Antibody Fv edits against a DUF2129 domain-containing protein from Bacillota

Target (residues named without a prefix): MDQRRIQVIVYTRKSSVQQKLSQFGHVVYVSKKMNYVCLYINEKQKDSIISKIKNLHGIQKIELGPEVLEAIK

Starting Fv (heavy chain H:, light chain L:, each numbered sequentially): VH: QVQLQQSGAELVKPGASVKLSCKASGYTFTSDIMYWVKQRPGQGLEWIGEIGPYYEYTNFNEKFKSKATLTVDKSSSTAYMQLSSLTSEDSAVYYCTRYDDEAYWGQGTLVTVSA VL: DIQMTQSPASLSVSVGETVTITCRASENIEDELAWYQQKQGKSPQLLVYAASKLADGVPSRFSGSGSGTQYSLKINSLQSEDFGSYYCQHLFMVPATFGGGTKLEIK

Computed backbone of the complex, before any changes:
């Protein structure tokens, strides 16, 4: 069950937004010091998910990383 | 300790532009989003838009997207809003405020558009 | 855009009464709601954030409640300094719209 995923880094100080980001993908790191959340999202849903995240209040920046293929256990 | 100091009242002619300032002190300017609110005399509050000062990412109410431009000067901890093509509908008090659980508001800047 | 419908638009009450102001969102705003008080000629001041959390220095006679699309601000035992205008605002999505306001006047 391999799926292509893309890394997304979402910069926000708003803790309620940080908590909501797990609704969009697999959160792998939360930096309280640097105010970002790193998550992996399904590449096929990238545009839909990024559009939804952008519309949340309190987003300072969104960065996209490289695509990755991950095995599901 | 947190202060948002806004620029003084403006009397301007229709069709002109005006640039309002909001100087922040008492906190790390780049750590919080700054947003702007319009209030016409005797009326309610309208959210104009916001800017994250670190990355300068902006979001606007669609109503104001062609009217307002938001910028920052990180070295002076100052946010700016420029209002263009002024009409009488732009006569209002404009507030800057930082977002979070300790919402701090500037004192407001009165803009009067008069022929 | 999420519409915020605030009621009542005005209220005439006496000191000592209990007041409830309501705010309805057109969509679920997941408790991302703030209440503000504005005295005439002054900037708004935060009363409640995250629907129910009282801001620092706000008297305990103020309380916020609600979830989903329905939210309320309650003022127990109204004091003379509580008269003014009250606004709700959602902070869920952009634009972060305000309710139309409630003017609280002395009867």
């Amino acid at each position: 069950m391999d799926q292509r995923r893309i890394q997304v880094i979402v910069y926000t100080r708003k803790s309620s937004v940080q908590q909501k980001l797990s609704q969009f993908g697999h959160v792998v790191y939360v930096s309280k010091k640097m105010n970002y959340v790193c998550l992996y999202i399904n590449e096929k849903q990238k545009d839909s998910i990024i559009s939804k995240i952008k519309n949340l209040h309190g987003i300072q920046k969104i960065e996209l990383g490289p695509e990755v293929l991950e095995a599901i256990k | 300790q947190v202060q948002l100091q806004q620029s003084g009242a403006e009397l301007v002619k229709p069709g002109a532009s005006v640039k309002l300032s909001c100087k922040a002190s008492g906190y790390t300017f780049t750590s919080d989003i700054m947003y702007w609110v319009k209030q016409r005399p005797g009326q309610g509050l309208e959210w104009i838009g916001e800017i994250g000062p670190y990355y300068e990412y902006t979001n606007f109410n669609e109503k104001f997207k062609s009217k307002a431009t938001l910028t920052v000067d990180k070295s002076s901890s100052t946010a700016y809003m420029q209002l263009s093509s002024l009409t009488s509908e732009d006569s209002a008090v404009y507030y800057c405020t930082r977002y979070d659980d300790e919402a701090y508001w500037g004192q407001g800047t009165l803009v009067t558009v008069s022929a | 855009d999420i519409q915020m419908t605030q009621s009542p638009a005005s209220l005439s009450v006496s000191v000592g009464e209990t007041v409830t102001i309501t705010c309805r969102a057109s969509e679920n705003i997941e408790d991302e709601l703030a209440w503000y008080q504005q005295k005439q000629g002054k900037s708004p001041q935060l009363l409640v954030y995250a629907a129910s959390k009282l801001a620092d220095g706000v008297p305990s006679r103020f309380s916020g409640s609600g979830s989903g699309t329905q939210y309320s601000l309650k003022i127990n035992s109204l004091q003379s300094e509580d008269f003014g205008s009250y606004y709700c605002q959602h902070l869920f999505m952009v634009p972060a719209t305000f309710g139309g306001g409630t003017k609280l006047e002395i009867k």

Every structure and outcome here reflects a computer model's picture of the interface, and none is a laboratory measurement.

With the starting Fv as the template, what does H:D32E/L:E32S do?

Result: A predicted loss. In the template, H:Asp32 forms a salt bridge with Arg13, while L:Glu32 bridges to Lys14 and Lys20 and hydrogen-bonds to Ser16. The model cannot place the mutant reliably, so its contacts are unknown. Removing an acid from between two lysines is a plausible cause, though the longer heavy-chain side chain may also matter.

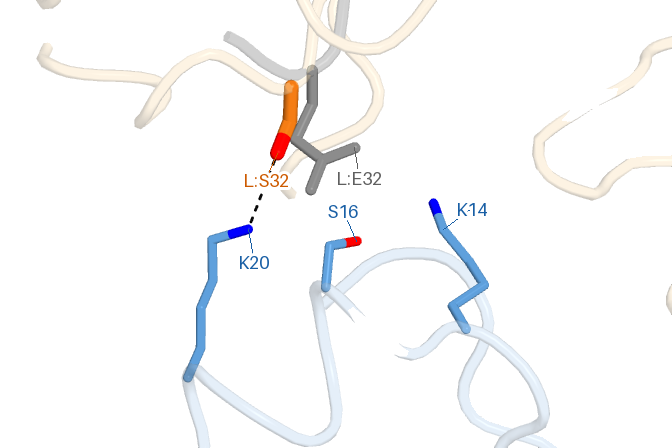
L:E32S beside Lys14, Ser16 and Lys20, with the old side chain gray, the new one orange and target residues blue. Dashes in these pictures mark polar contacts in a single prediction; some don't hold up in repeat predictions, and the text doesn't count them.

How does H:D32T/H:N59S compare with the template?

Result: Computed binding is about the same, and the template stays. H:Thr32 only grazes Arg13, where aspartate made a salt bridge. H:Asn59 brushed Lys54 and Ile59, and serine makes no lasting contact. The Arg13 salt bridge therefore appears dispensable.

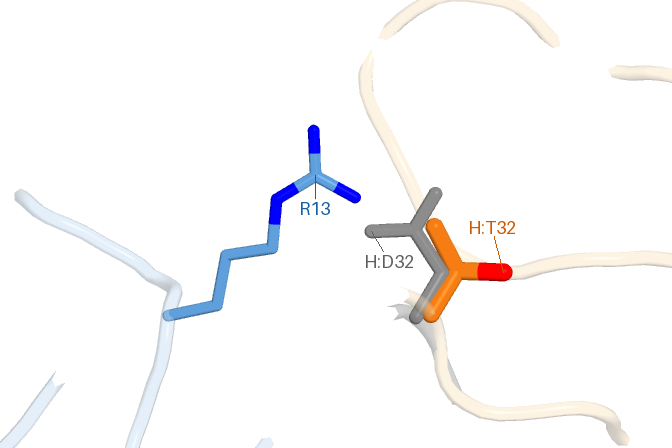
H:D32T beside Arg13.

What happens with H:Y54R/H:Y55F, in CDR-H2?

Result: The mutant outperforms in silico and becomes the template. H:Tyr54 had no stable contact, whereas the long H:Arg54 lies against Tyr11 and hydrogen-bonds to the Met34 backbone. H:Phe55 keeps the tyrosine's contacts with Tyr11, Gln60 and Lys61 without needing a hydroxyl. The arginine's added reach is a likely explanation, but neither edit is tested alone.

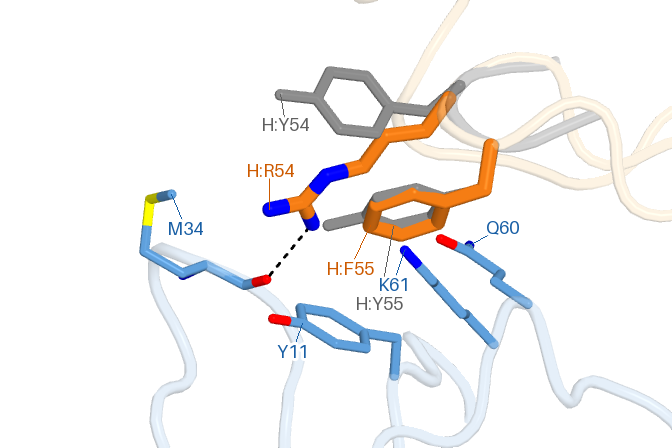
H:Y54R/H:Y55F with Tyr11, Met34, Gln60 and Lys61.

What is the effect of H:T30F/H:F55Y/L:E30D?

Result: Computed binding goes down. H:Phe30 finds no regular partner where threonine grazed Gln60, and H:Tyr55 touches the same three residues as phenylalanine. L:Asp30 stays against Lys20 and adds a salt bridge to it. However, the unedited H:Arg54 loses both Tyr11 and Met34, which may outweigh that new bridge.

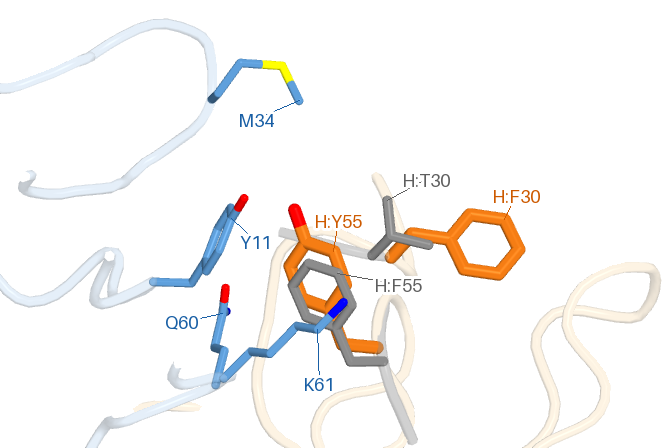
H:T30F/H:F55Y with Tyr11, Met34, Gln60 and Lys61.

Does H:I33E/H:Y99F shift the prediction?

Result: There is little predicted change, so neither edit is kept. H:Ile33 rested on Gly58 and Gln60, and glutamate trades that packing for a hydrogen bond to Gln60. In CDR-H3, H:Phe99 meets Lys14 and His57 just as tyrosine did, suggesting that the ring matters more than the hydroxyl. Elsewhere, H:Arg54 leaves Tyr11 and the H:Ser31 backbone loses a hydrogen bond to Gln60.

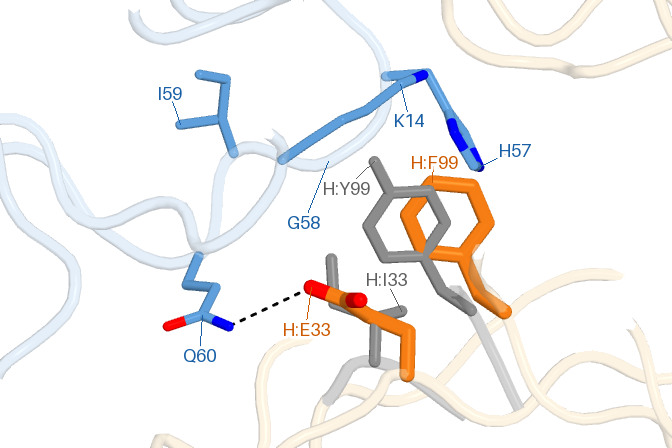
H:I33E/H:Y99F with Lys14, His57, Gly58, Ile59 and Gln60.

How does H:S31G/H:F55L/L:L91D fare?

Result: A large predicted loss. The template bonds to Gln60 through the H:Ser31 backbone and sets H:Phe55 against Tyr11, Gln60 and Lys61. L:Leu91 lies against His57 and bonds to Lys14 through its own backbone. The mutant has no dependable modelled position. A more flexible loop, a missing ring or a charge at a packing site could each contribute.

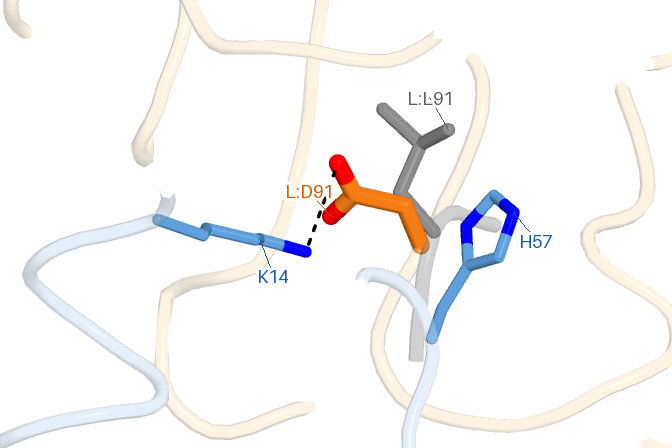
L:L91D beside Lys14 and His57.

What comes of H:S31R/L:M93L?

Result: This pair is expected to help, and it is carried into the template. H:Arg31 retains the backbone bond to Gln60 and now lies along Arg13, although this brings two positive charges together. In CDR-L3, L:Leu93 keeps methionine's contact with Asn55 and adds Leu56. The extra packing at both sites may more than offset the repulsion.

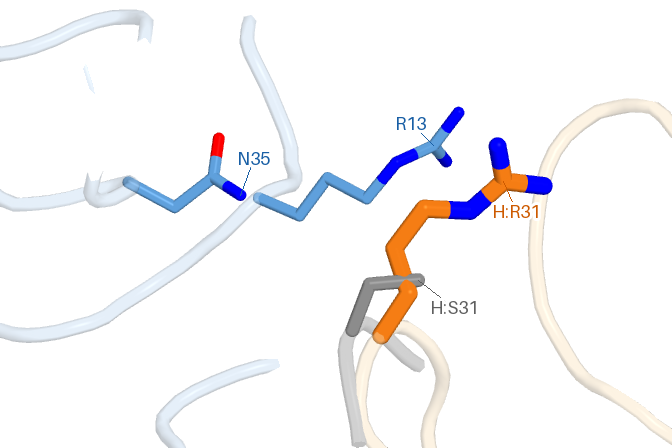
H:S31R with Arg13 and Asn35.

How does the model rate H:R31E/H:Y57F/L:V94F?

Result: The mutant is less likely to bind, by the model. H:Glu31 keeps the Gln60 backbone bond but gives up arginine's contact with Arg13, and no salt bridge forms despite the opposite charges. H:Phe57 touches Gln60 as tyrosine did. L:Phe94 preserves the backbone-to-backbone bond with Asn55 but loses valine's contact with His57, perhaps because the ring fits poorly there.

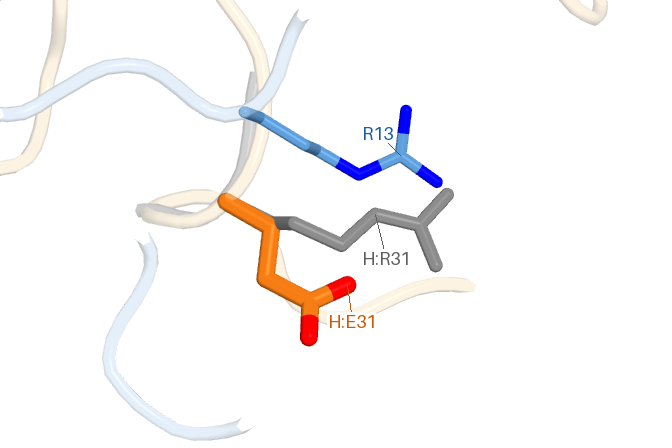
H:R31E beside Arg13.

What does H:R31A/H:R54L/H:Y99R do?

Result: It underperforms in silico. H:Ala31 holds the Gln60 backbone bond but no longer reaches Arg13. H:Leu54, whose side chain cannot hydrogen-bond, loses Met34 and Tyr11 and merely skims Gln60. H:Arg99 gives up the ring's contacts with Lys14 and His57 and only brushes Arg13, in a basic region that probably suits it poorly. All three sites lose contacts, so the cost cannot be assigned to one.

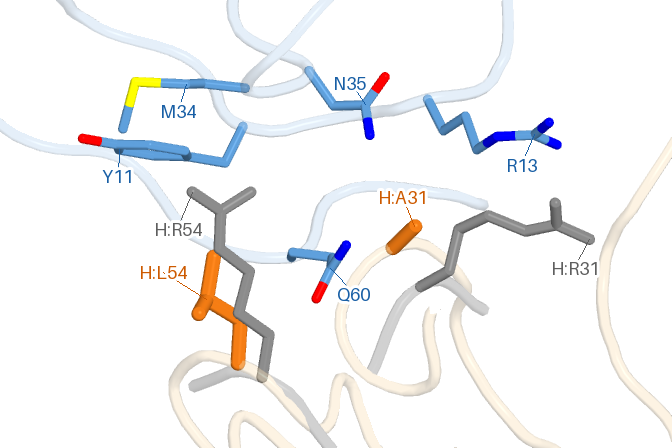
H:R31A/H:R54L with Tyr11, Arg13, Met34, Asn35 and Gln60.

Where does H:R31K/L:L93R stand against the template?

Result: These edits are expected to hurt. H:Lys31 keeps the charge and the Gln60 backbone bond, but not the packing against Arg13. L:Arg93 still touches Asn55 but loses Leu56, a nonpolar partner better matched by leucine. Both contacts gained with H:S31R/L:M93L are gone, which plausibly accounts for the drop.

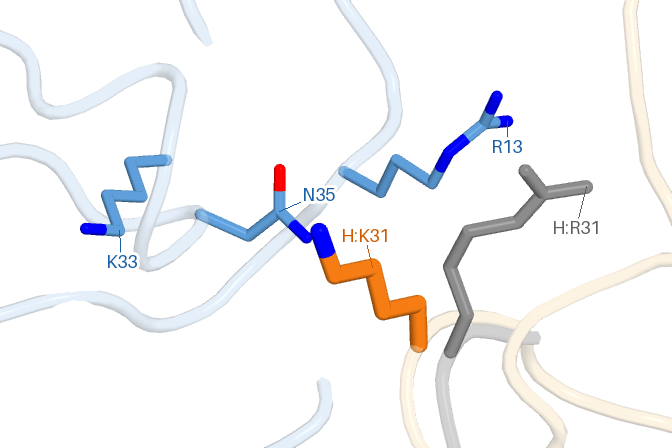
H:R31K with Arg13, Lys33 and Asn35.

What happens with H:D32S/L:F92K?

Result: The prediction holds roughly level, and the template is unchanged. H:Ser32 gives up the Arg13 salt bridge, again with no evident overall cost. L:Lys92 loses phenylalanine's contacts with Lys20 and Leu56 but retains the backbone-to-backbone bond with His57, which may be this position's main contribution. His57 also gains packing from L:Leu91 while losing a hydrogen bond from H:Glu50.

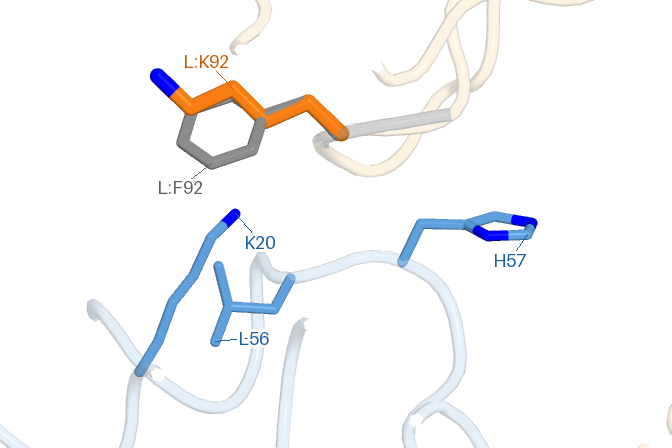
L:F92K with Lys20, Leu56 and His57.

How does H:F55T/H:Y99L compare?

Result: Computed binding goes down sharply. H:Thr55 still touches Gln60 and Lys61 and adds a hydrogen bond to the Gln60 backbone, but it loses Tyr11. H:Leu99 keeps neither of tyrosine's contacts, with Lys14 and His57. L:Ala96 newly meets His57, but that seems a poor exchange for two broad aromatic surfaces.

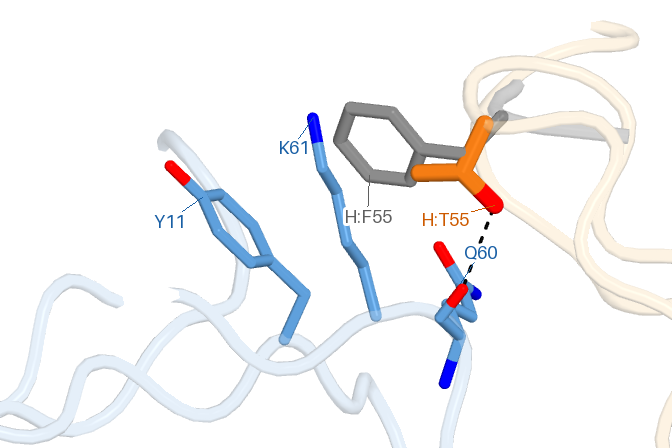
H:F55T with Tyr11, Gln60 and Lys61.

What is the effect of H:R54D/L:E30D?

Result: The model predicts a loss. H:Asp54 has no persistent contact, being much shorter than the arginine that reached Tyr11 and unable to donate its hydrogen bond to the Met34 backbone. L:Asp30 lies against Lys20 as glutamate did, this time without a salt bridge, and L:Phe92 slips off Leu56. The missing arginine is the likeliest cause.

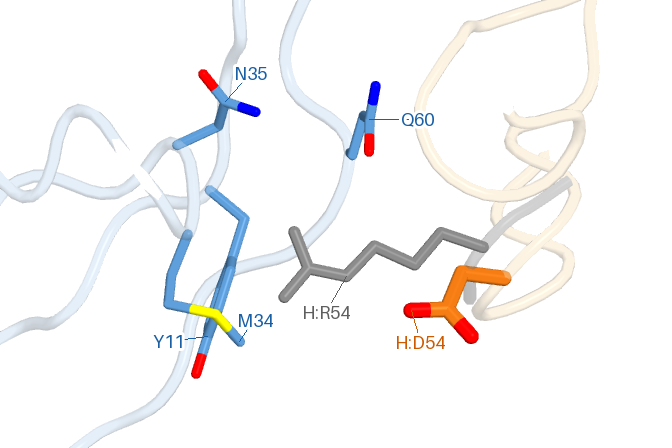
H:R54D with Tyr11, Met34, Asn35 and Gln60.

What follows from H:I33N/H:F55I?

Result: The mutant underperforms by a wide margin in silico. H:Asn33 replaces packing on Gly58 and Gln60 with hydrogen bonds to Gln60 and the Ile59 backbone. H:Ile55 keeps only Lys61, losing Tyr11 and Gln60. L:Leu91 gains contact with His57, but L:Val94 leaves it and L:Phe92 leaves Leu56. Since a polar H:Glu33 was tolerated earlier, suspicion falls mainly on the lost ring.

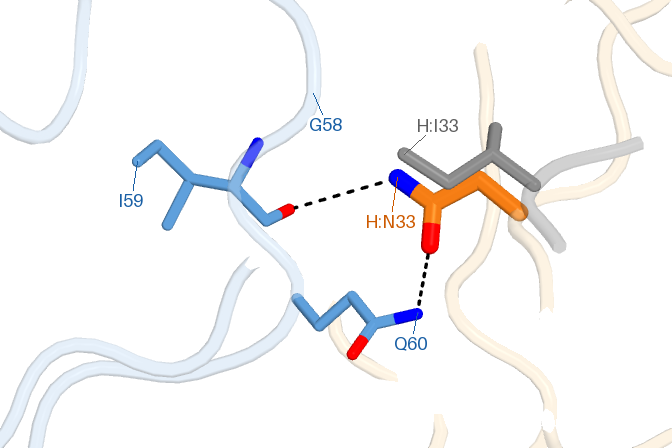
H:I33N with Gly58, Ile59 and Gln60.

How does H:R31D/H:D32Y/L:V94I fare?

Result: A predicted gain, making this mutant the template. H:Asp31 keeps the Gln60 backbone bond and gives up packing on Arg13, also ending the like-charge encounter. H:Tyr32 replaces the Arg13 salt bridge with both packing and a hydrogen bond. L:Ile94 retains valine's Asn55 backbone bond and His57 contact, and its extra carbon accompanies new packing on Asn55.

Elsewhere, H:Tyr35 and L:Leu91 close against His57, while H:Glu50 loses its His57 hydrogen bond, H:Phe55 its Gln60 contact and H:Asp100 its Arg13 salt bridge. Closer packing around Arg13 and His57 may explain the gain, though no edit is isolated.

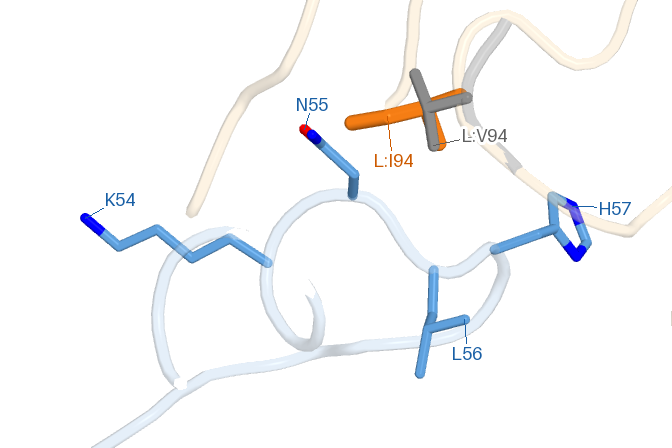
L:V94I with Lys54, Asn55, Leu56 and His57.

What does H:Y32Q/H:F55W do?

Result: By the model, binding becomes less likely, so the template stays. H:Gln32 only skims Arg13 and Gln60, losing tyrosine's packing and hydrogen bond. H:Trp55 keeps Tyr11 and Lys61 and adds Gln60, but its neighbor H:Arg54 loses the Met34 bond. H:Tyr57 trades Lys61 for Ile59, H:Tyr35 stops packing against His57, and L:Glu30 gains packing on Lys20. The weaker hold on Arg13 and a possible nudge to CDR-H2 from the larger ring could both matter.

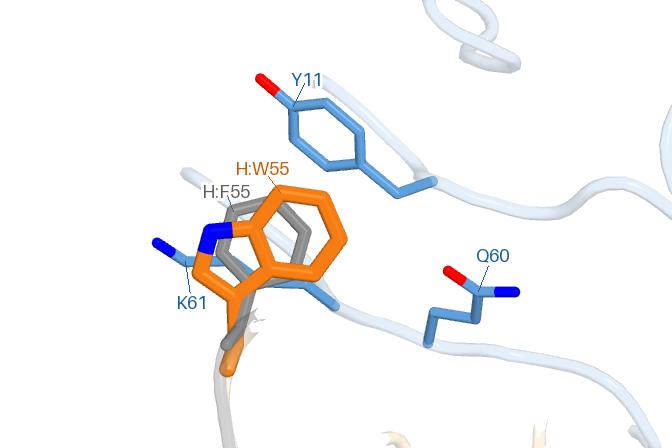
H:F55W with Tyr11, Gln60 and Lys61.

The best design overall carries H:S31D/H:D32Y/H:Y54R/H:Y55F/L:M93L/L:V94I. It far outperforms the starting Fv in silico, with moderate confidence in its modelled interface.

Final Fv: VH: QVQLQQSGAELVKPGASVKLSCKASGYTFTDYIMYWVKQRPGQGLEWIGEIGPRFEYTNFNEKFKSKATLTVDKSSSTAYMQLSSLTSEDSAVYYCTRYDDEAYWGQGTLVTVSA VL: DIQMTQSPASLSVSVGETVTITCRASENIEDELAWYQQKQGKSPQLLVYAASKLADGVPSRFSGSGSGTQYSLKINSLQSEDFGSYYCQHLFLIPATFGGGTKLEIK

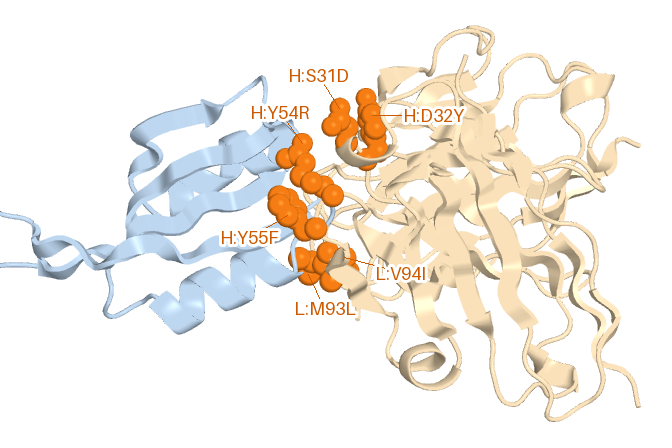
The final complex, with the target pale blue, the binder pale orange and side chains that differ from the start as orange spheres.

What does this target want from a binder? Judging from combined edits, the predictions favor an aromatic ring at position H:55 against Tyr11 and Lys61, with phenylalanine in the best design. Every mutant with leucine, threonine or isoleucine there shows a large predicted loss. They also favor H:Arg54 reaching the Met34 backbone, and H:Tyr32 both packing against and bonding to Arg13. Position H:31 bonds to Gln60 through its backbone and shows no simple charge preference.

Around His57, the predictions favor a ring at H:99, supported by H:Tyr35 and L:Leu91. CDR-L3 contributes backbone hydrogen bonds to Lys14, His57 and Asn55, with the branched, nonpolar L:Leu93 and L:Ile94 covering Asn55 to His57. The acids L:Glu32 and L:Glu30 pair with Lys14 and Lys20.

On this evidence, avoid removing the rings at H:55 and H:99, shortening H:Arg54, putting a charge at L:91 or L:93, placing a bulky ring at L:94, or neutralizing L:Glu32. In these models, a new hydrogen bond or salt bridge often fails to make up for lost packing.